# Redesigning a NinG minibinder, mutation by mutation

The target is the bacteriophage Lambda NinG protein, from Pasteurellaceae; the stretch used here may be one domain of it.

NinG sequence: MAKYTIKHICGHTQVHQIYGTNSHGERDNKQEWLANQICYECYKAQQQAERDAKNAESAKANAEAHLPTLTGTPKQIAWAETIRAEKIKKLNEILGRIEALKAKRALTEVELEQDTKLQAFATTYKNEDSAARWIDLRDHSVESLLNECIK

The binder is a 73-residue minibinder.

Starting binder sequence: SNEELEREAEELIARYKSASPEEREKIKAEIIRVLREMKANGMSDETLEKFLIEASSLGIINLFQEIEIVLIQ

Modelled complex:
Amino acid sequence: MAKYTIKHICGHTQVHQIYGTNSHGERDNKQEWLANQICYECYKAQQQAERDAKNAESAKANAEAHLPTLTGTPKQIAWAETIRAEKIKKLNEILGRIEALKAKRALTEVELEQDTKLQAFATTYKNEDSAARWIDLRDHSVESLLNECIK
Amino acid sequence: SNEELEREAEELIARYKSASPEEREKIKAEIIRVLREMKANGMSDETLEKFLIEASSLGIINLFQEIEIVLIQ
């Protein structure tokens, strides 16, 4: 193992411990690879900026769709906006497929009953204004909730 | 072939109507498989729609499953 002072392509310098042998230049190759990466702190900052930009984009989309203003802490709201935007997109895709079917033919009595339940679910779901609730829902697919709704 | 799938669907639906509750669950799964194969194999929209309406009316598929089948490629 050896310690290397590496200047990353972002311009920051960090000390790295590189393990293993160097009988075939293994540690030297790893040092070169690291120098061609951004440093860990720049990587983490880039990840955070990407998350922040996505959350801002999601909040804009949700506001343009006239979804309710979320309640919660600022961090909860930011994250919940992305969860909500993704869930509502999926819900609207499914509802749009149902509308396409309805444009092709009349629904049967059984299908009409199911459609009524799905529309009522969609209204309730879109009206959820708790950021904490959207975060809790992140692991519950829209598909599974809809399937339960008309079970 | 589409002709074979159509005949298979007709036979499965007929068996479903007379089957026990336990046997119905197995036949339901087979009907759903055949409906998916019809779509994947390029069955006409008119023919597939006929079977989807019948399956829906019998409680074999729900509306969510129906739209999933329609969107198979």
């Amino acid at each position: 193992m050896a310690k290397y002072t590496i200047k990353h392509i972002c311009g920051h310098t960090q000390v790295h411990q590189i393990y293993g042998t160097n009988s075939h230049g293994e540690r030297d190759n790893k040092q070169e690879w690291l120098a061609n990466q951004i440093c860990y702190e720049c990587y983490k900052a880039q990840q955070q900026a990407e998350r922040d930009a996505k959350n801002a984009e999601s909040a804009k989309a949700n506001a343009e769709a006239h979804l309710p203003t979320l309640t919660g802490t600022p961090k909860q709201i930011a994250w919940a906006e992305t969860i909500r935007a993704e869930k509502i997109k999926k819900l609207n895709e499914i509802l749009g497929r149902i509308e396409a079917l309805k444009a092709k033919r009349a629904l049967t009595e059984v299908e009409l009953e199911q459609d009524t339940k799905l529309q009522a679910f969609a209204t309730t779901y879109k009206n959820e204004d708790s950021a904490a609730r959207w975060i809790d829902l992140r692991d519950h697919s829209v598909e599974s909730l809809l399937n339960e709704c008309i079970k | 072939s589409n002709e074979e799938l159509e005949r298979e669907a007709e036979e499965l639906i007929a068996r479903y109507k007379s089957a026990s509750p336990e046997e119905r669950e197995k036949i339901k799964a087979e009907i759903i498989r055949v409906l998916r194969e019809m779509k994947a194999n390029g069955m006409s929209d008119e023919t597939l729609e006929k079977f989807l309406i019948e399956a829906s009316s019998l409680g074999i598929i729900n509306l969510f499953q129906e739209i999933e089948i329609v969107l198979i490629q």

The site on NinG is mostly helical and mixes two characters. I94, I98, L101, L118 and I150 offer greasy surface, while R97, K104 and R105 carry positive charge and E111 and D115 negative charge. The starting binder meets it with helix 3, helix 4 and the loop between them.

Every structure here is a prediction, and every verdict on binding comes from scoring those predicted interfaces, not from an experiment. Each mutant is compared with the reference, the best design so far, which at first is the starting binder.

## L63->Q

Q: L63 sits at the start of the binder's helix 4. What does glutamine do there?

A: Predicted affinity is far lower, and the reference stays. L63 nestles against NinG's I98, E111, Q114 and D115, and its backbone hydrogen-bonds to Q114. With Q63 the model finds no dependable placement, so no new contacts can be read. Trading a greasy side chain for a polar one may be part of the cost.

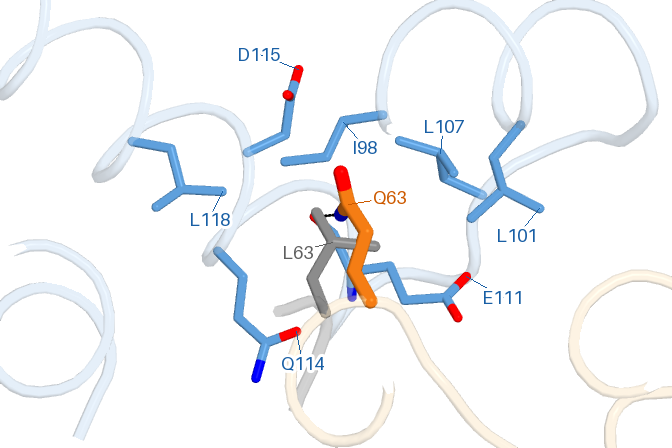
The binder's L63 (gray) and its replacement Q63 (orange), with NinG's I98, E111, Q114 and D115 among the residues in blue. The close-ups each come from a single predicted structure, whose polar contacts are dashed; the text counts only contacts that most of the models share.

## L63->M

Q: Methionine is greasy, like leucine. How does it fare at position 63?

A: The mutant is a much poorer predicted binder, so L63 remains. Again the prediction settles on no trustworthy pose, and L63's contacts with I98, E111, Q114 and D115 have no readable successor. Methionine is not polar, so polarity cannot be the whole story here, and the contacts don't explain the result.

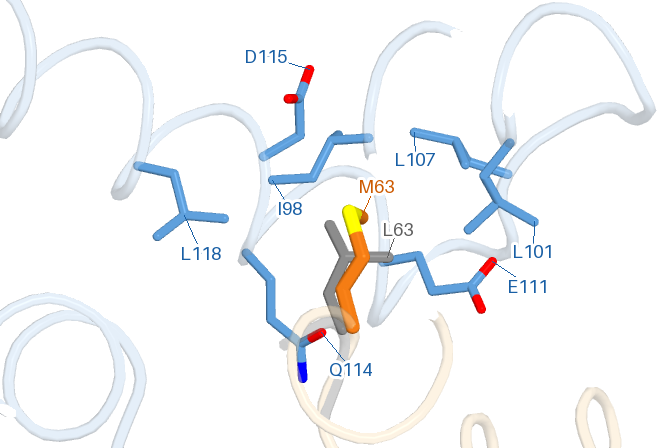
L63->M in close-up, with NinG's I98, E111, Q114 and D115 among the residues drawn.

## N62->E

Q: N62 lies in the loop just before helix 4. What if it becomes glutamate?

A: This mutation is computed to be strongly unfavorable, and it is dropped. In the reference, N62 rests against NinG's I150. The E62 mutant has no reliably placed interface to compare. Glutamate is both longer than asparagine and charged, and this result alone can't say whether either property is to blame.

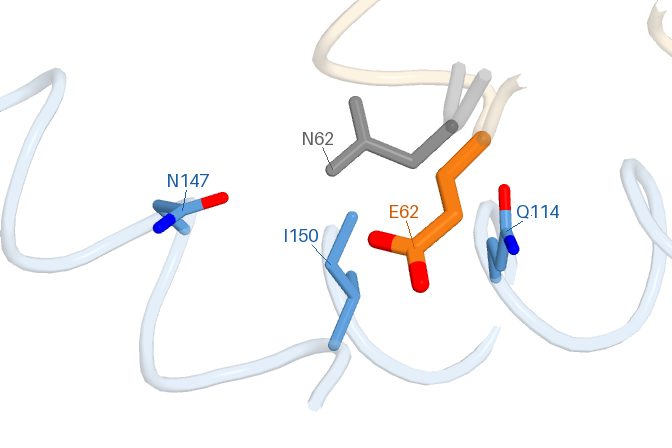
N62->E in close-up, with NinG's Q114, N147 and I150.

## L63->A, F64->Y and L71->M

Q: Three helix 4 residues change at once. Where does that leave the binder?

A: Predicted affinity falls steeply, and none of the three is kept. The reference uses L63 as before, F64 against NinG's I94 and E143, and L71 against R97. The model offers no firm position for their replacements. Alanine's smaller side chain plausibly gives up greasy contact, but the blame can't be divided.

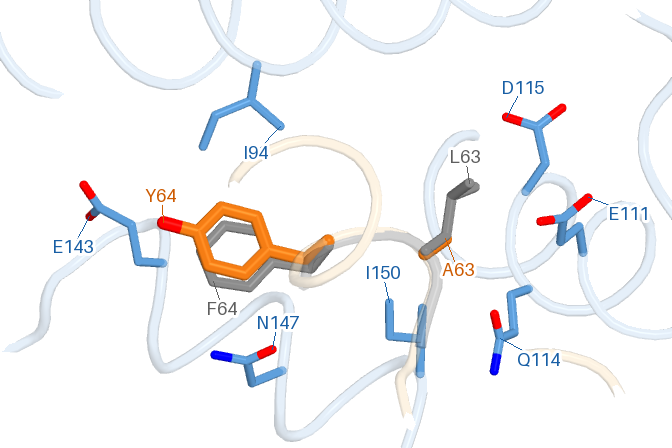
L63->A and F64->Y in close-up, with NinG's I94, E111, Q114, D115 and E143 among the residues drawn.

## D45->L, E66->Q and I67->R

Q: One mutation falls in helix 3 and two in helix 4, all involving charge. What is the net effect?

A: The trio is a poorer predicted binder, and the reference is unchanged. D45 had only a marginal contact with NinG's K104, and L45 has no steady one. Q66 replaces E66's salt bridge to R105 with a hydrogen bond, and also removes a negative charge near E111. I67 lies against R97 and I98; R67 keeps only R97, where two positive charges probably repel. E49 also loses its close contact with R105.

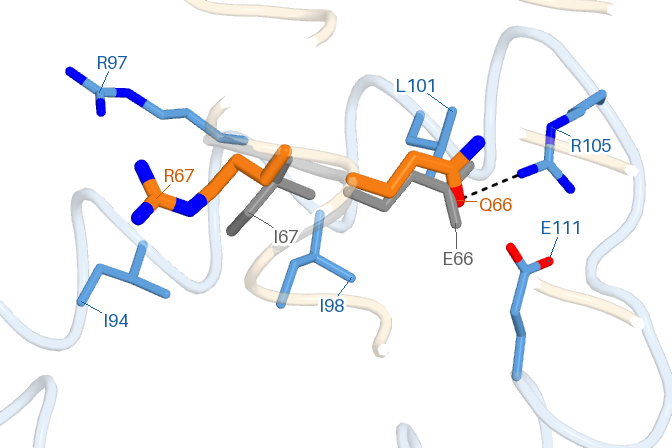
E66->Q and I67->R in close-up, with NinG's R97, I98, R105 and E111 among the residues drawn.

## E49->Q and L71->F

Q: E49 is in helix 3 and L71 near the end of helix 4. What do glutamine and phenylalanine bring?

A: Predicted affinity is higher, and both mutations enter the reference. Q49 still lies against NinG's R105 but gives up E49's salt bridge. F71 keeps L71's contact with R97 and adds A100, perhaps because its aromatic ring is larger. The two arrive together, so neither can claim the gain.

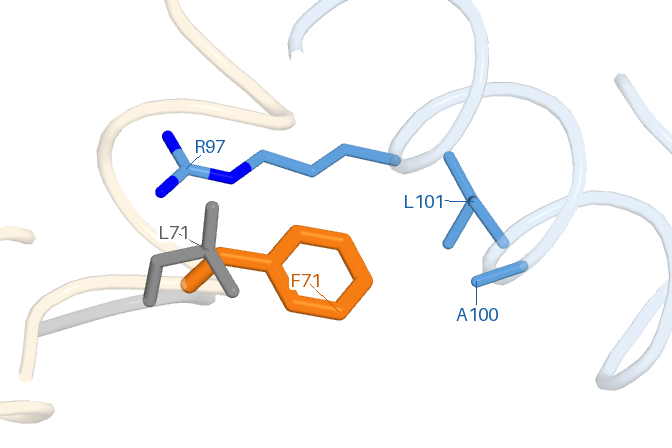
L71->F in close-up, with NinG's R97, A100 and L101.

## N62->D and L63->F

Q: What happens when the loop residue and its helix 4 neighbor change together?

A: The double mutant is a far poorer predicted binder, and the reference holds. N62's contact with NinG's I150 and L63's with I98, E111, Q114 and D115 both disappear into an uncertain prediction. Phenylalanine is greasy but bulkier than leucine, so size may matter at 63, though N62->D could contribute.

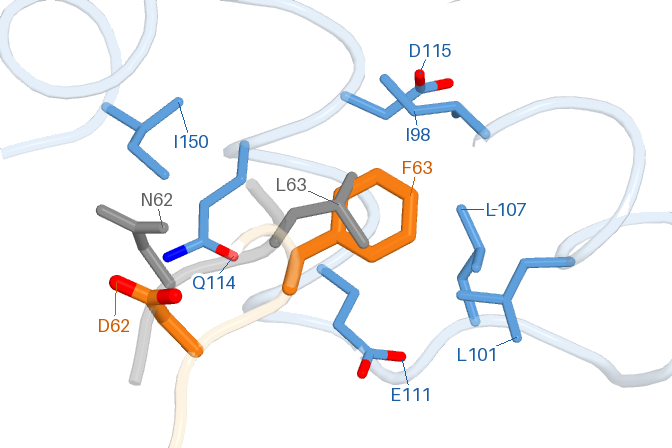
N62->D and L63->F in close-up, with NinG's I98, E111, Q114, D115 and I150 among the residues drawn.

## L63->P and E68->R

Q: Can proline serve at position 63, with arginine further along helix 4?

A: The pair is computed to be very unfavorable, and it goes no further. The binder takes up a different pose: P63 touches NinG's R97, I98 and L101, and R68, where E68 had no steady contact, reaches I150. L63's backbone hydrogen bond to Q114 is gone. Proline's rigidity may disturb the start of the helix, but E68->R could also play a part.

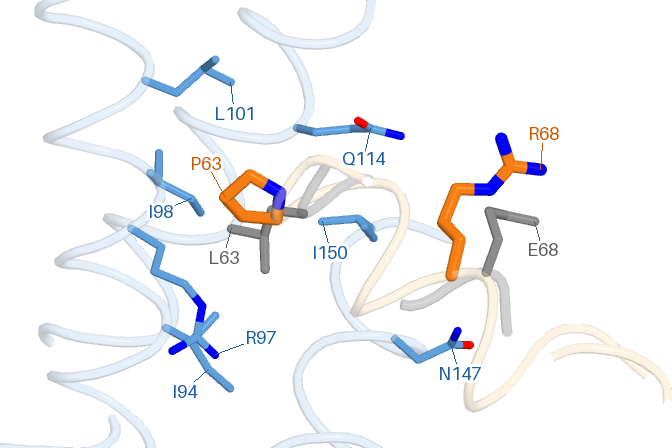
L63->P and E68->R, with the old binder laid onto the new pose and NinG's R97, I98, L101 and I150 among the residues drawn.

## S56->Y and F71->D

Q: What if helix 3 gains a tyrosine while helix 4 trades its phenylalanine for aspartate?

A: Predicted affinity is far lower, and S56 and F71 stay. In the reference, S56 sits against NinG's E111, and F71 against R97 and A100. The mutant's placement is too uncertain to show what replaces them. Tyrosine is much larger than serine and may not fit, but either mutation could be responsible.

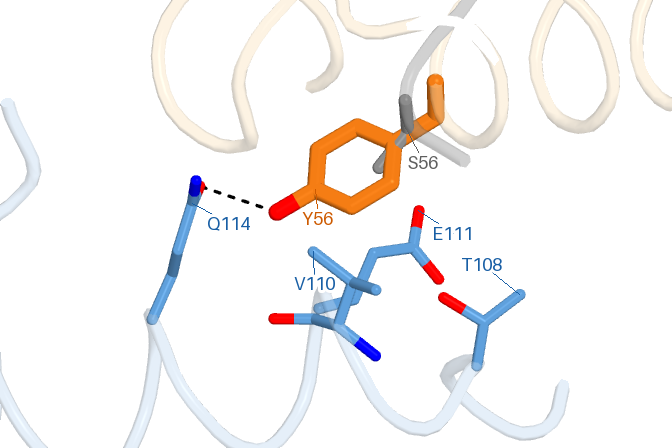
S56->Y in close-up, with NinG's T108, V110, E111 and Q114.

## S57->V and F71->S

Q: Valine replaces a serine in helix 3, and serine replaces the phenylalanine in helix 4. Does the balance shift?

A: Predicted affinity is practically unchanged, and the pair is not carried forward. V57 settles against NinG's T108, where S57 had only a slight contact with V110. S71 keeps just a trace of F71's contact with R97 and loses A100. The gain at 57 may offset the loss at 71, but the pair doesn't separate them.

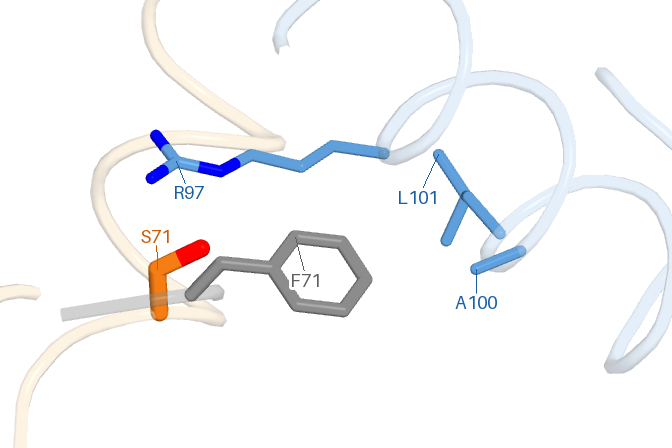
F71->S in close-up, with NinG's R97, A100 and L101.

## F64->L

Q: F64 is in the first turn of helix 4. How does leucine compare?

A: The mutant is a better predicted binder, and L64 joins the reference. F64 touches NinG's I94, E143, L146 and N147. L64 keeps L146 and N147, and exchanges I94 and E143 for L118 and I150. This is a single mutation, so the gain is its own; a greasier set of neighbors is a likely reason.

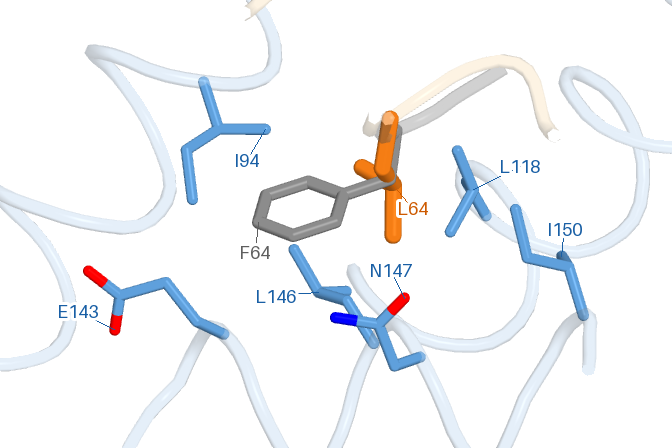
F64->L in close-up, with NinG's I94, L118, E143, L146, N147 and I150.

## E4->D, I53->A and E66->A

Q: One mutation is in helix 1, one in helix 3 and one in helix 4. What do they do together?

A: They are computed to be favorable, and all three are carried forward. Position 4 has no steady contact before or after. A53 still rests on NinG's R105. A66 loses E66's salt bridge with R105 but also its negative charge beside E111, which may ease repulsion. Elsewhere D45 gains a salt bridge with K104, Q49 a hydrogen bond to R105 and S56 one to E111, while N62 loses one to N147. The credit stays shared.

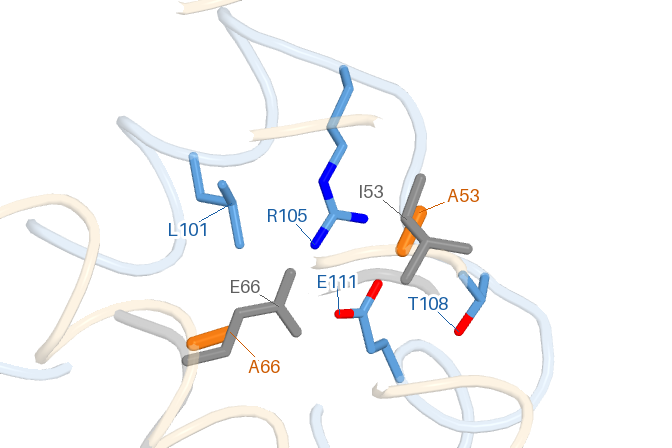
I53->A and E66->A in close-up, with NinG's L101, R105, T108 and E111.

## S57->D and L63->R

Q: What do two charged residues do, one in helix 3 and one at the start of helix 4?

A: The mutant is a drastically poorer predicted binder, and the reference stands. S57 only grazes NinG's T108 and V110, whereas L63 holds I98, E111, Q114 and D115. Neither replacement has a position worth reading. Putting a charge where leucine met I98 is a plausible cost, but D57 may add to it.

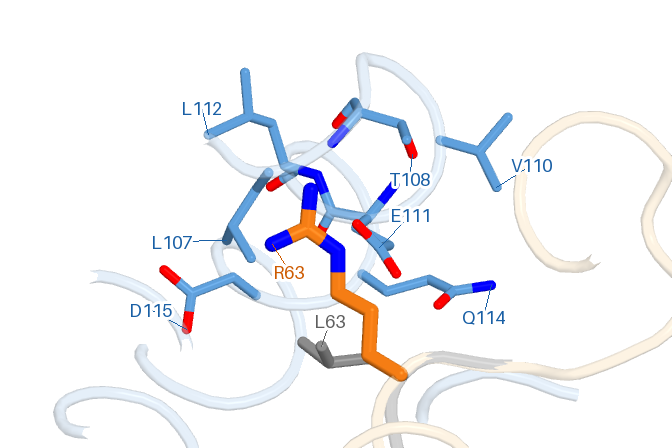
L63->R, with the mutant laid onto the earlier design's pose and NinG's T108, V110, E111, Q114 and D115 among the residues drawn.

## L52->M, N62->A and L64->E

Q: Helix 3, the loop and helix 4 each change once. What follows?

A: Predicted affinity drops sharply, and all three are set aside. M52 keeps L52's faint contact with NinG's R105, and A62 keeps I150. L64 has firm contacts with L118, L146, N147 and I150, while E64 only skims E143, N147 and I150. A negative charge among greasy residues and near E143 probably hurts. L63 gains L118, but A53 loses R105.

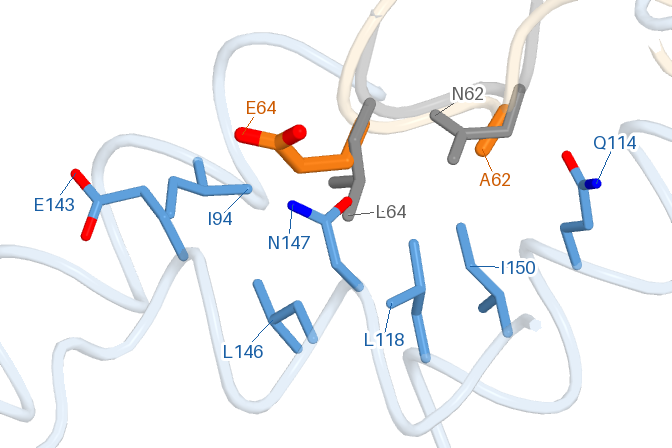
N62->A and L64->E in close-up, with NinG's L118, E143, L146, N147 and I150 among the residues drawn.

## I67->N

Q: I67 is in the middle of helix 4. Can asparagine stand in?

A: Asparagine makes a poorer predicted binder, so I67 stays. N67 keeps NinG's R97 and I98 and adds a hydrogen bond to the backbone of I98, but loses L101. F71 also loses K104. The new hydrogen bond apparently doesn't repay the lost greasy contact.

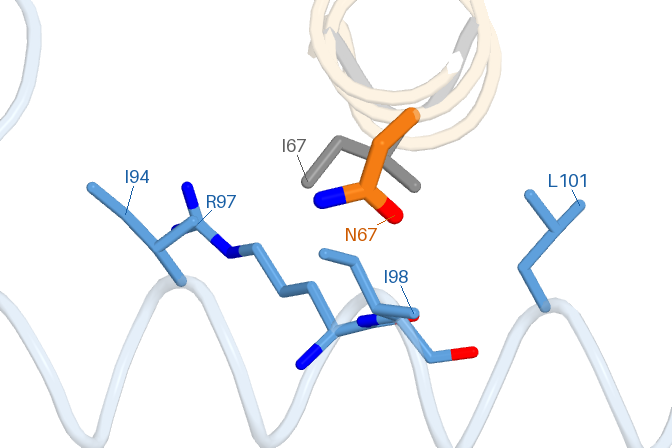
I67->N in close-up, with NinG's I94, R97, I98 and L101.

## N62->D

Q: What does aspartate do in the loop when nothing else changes?

A: Predicted affinity is essentially level, and N62 is retained. Both residues sit against NinG's I150. Aspartate is close to asparagine in size, which may be why the added charge makes so little difference.

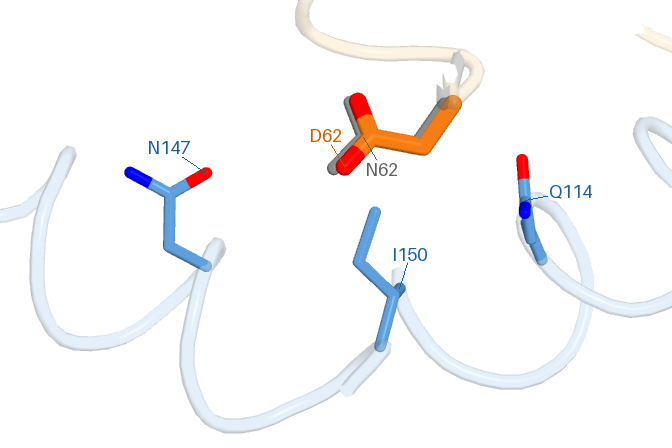
N62->D in close-up, with NinG's Q114, N147 and I150.

## Q49->W

Q: Does a large aromatic residue suit position 49 in helix 3?

A: The mutation is computed to be unfavorable, and Q49 remains. W49 covers NinG's K104 and R105 but loses Q49's hydrogen bond to R105. Around it, D45 loses its salt bridge with K104, A53 its contact with R105 and V70 its contact with K104. Tryptophan's bulk may be crowding these neighbors.

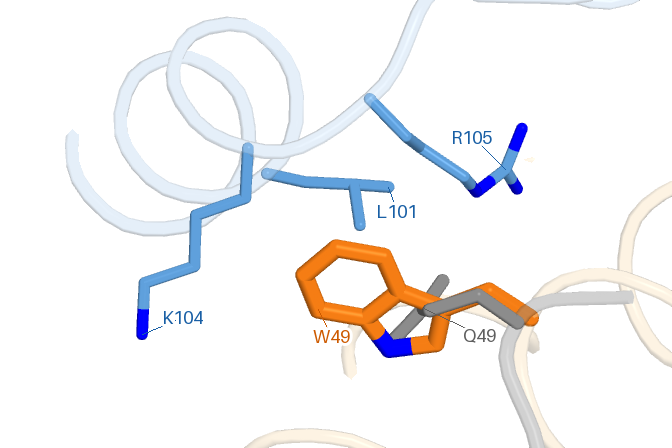
Q49->W in close-up, with NinG's L101, K104 and R105.

## L63->A, A66->G and F71->Y

Q: Three helix 4 positions change together, two of them to smaller residues. How does the binder respond?

A: Predicted affinity is lower, and the reference is kept. A63 preserves the backbone hydrogen bond to NinG's Q114 but loses the side-chain contacts, plausibly because alanine is too small. G66 drops a faint touch on E111. Y71 keeps R97 but not A100 or K104. S56 swaps its hydrogen bond from E111 to T108, I67 loses L101 and V70 loses K104. The shares can't be separated.

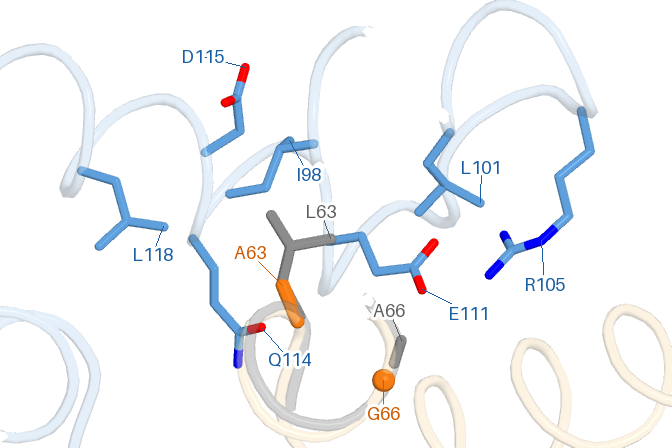
L63->A and A66->G in close-up, with NinG's I98, E111, Q114 and D115 among the residues drawn.

## The overall best

The best design is the reference formed at E4->D, I53->A and E66->A, which also carries E49->Q, L71->F and F64->L. It is a far better predicted binder than the starting design.

Final binder sequence: SNEDLEREAEELIARYKSASPEEREKIKAEIIRVLREMKANGMSDETLQKFLAEASSLGIINLLQAIEIVFIQ

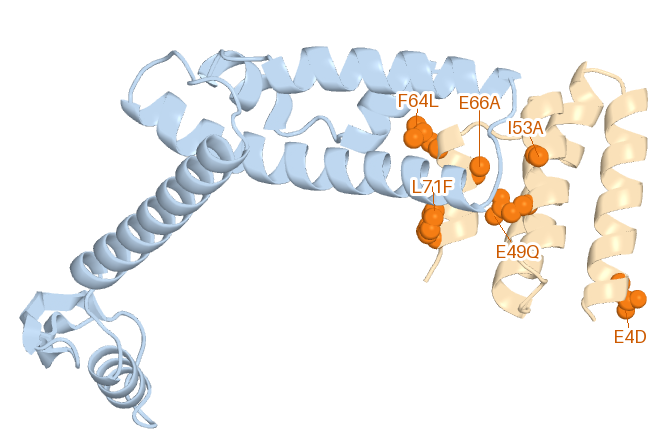
The whole final complex, with NinG in pale blue, the binder in pale orange and the side chains that differ from the start as orange spheres.

## What this target wants from a binder

The predictions favor a greasy core along helix 4. Position 63 wants leucine: every replacement tried there, alone or in company, scores worse, even greasy methionine. Position 64 favors leucine over phenylalanine among L118, L146 and I150, and glutamate there looks risky. Position 67 favors isoleucine against R97, I98 and L101; asparagine is poorer alone, and arginine poorer in company. Phenylalanine at 71 belongs to an improved pair, but its own value is unsettled, since serine comes out level alongside S57->V.

Around that core, the predictions favor polar partners for NinG's charges: D45 for K104, Q49 for R105 and S56 for E111. Of these, only Q49 is tested alone, and there tryptophan is poorer. Small alanines at 53 and 66 belong to a favorable trio, without separate proof. In the loop, N62 tolerates aspartate, while glutamate fares badly in the starting design.

The things to avoid, then, are substitutes for L63, polar or charged residues in the greasy core, and bulk at position 49.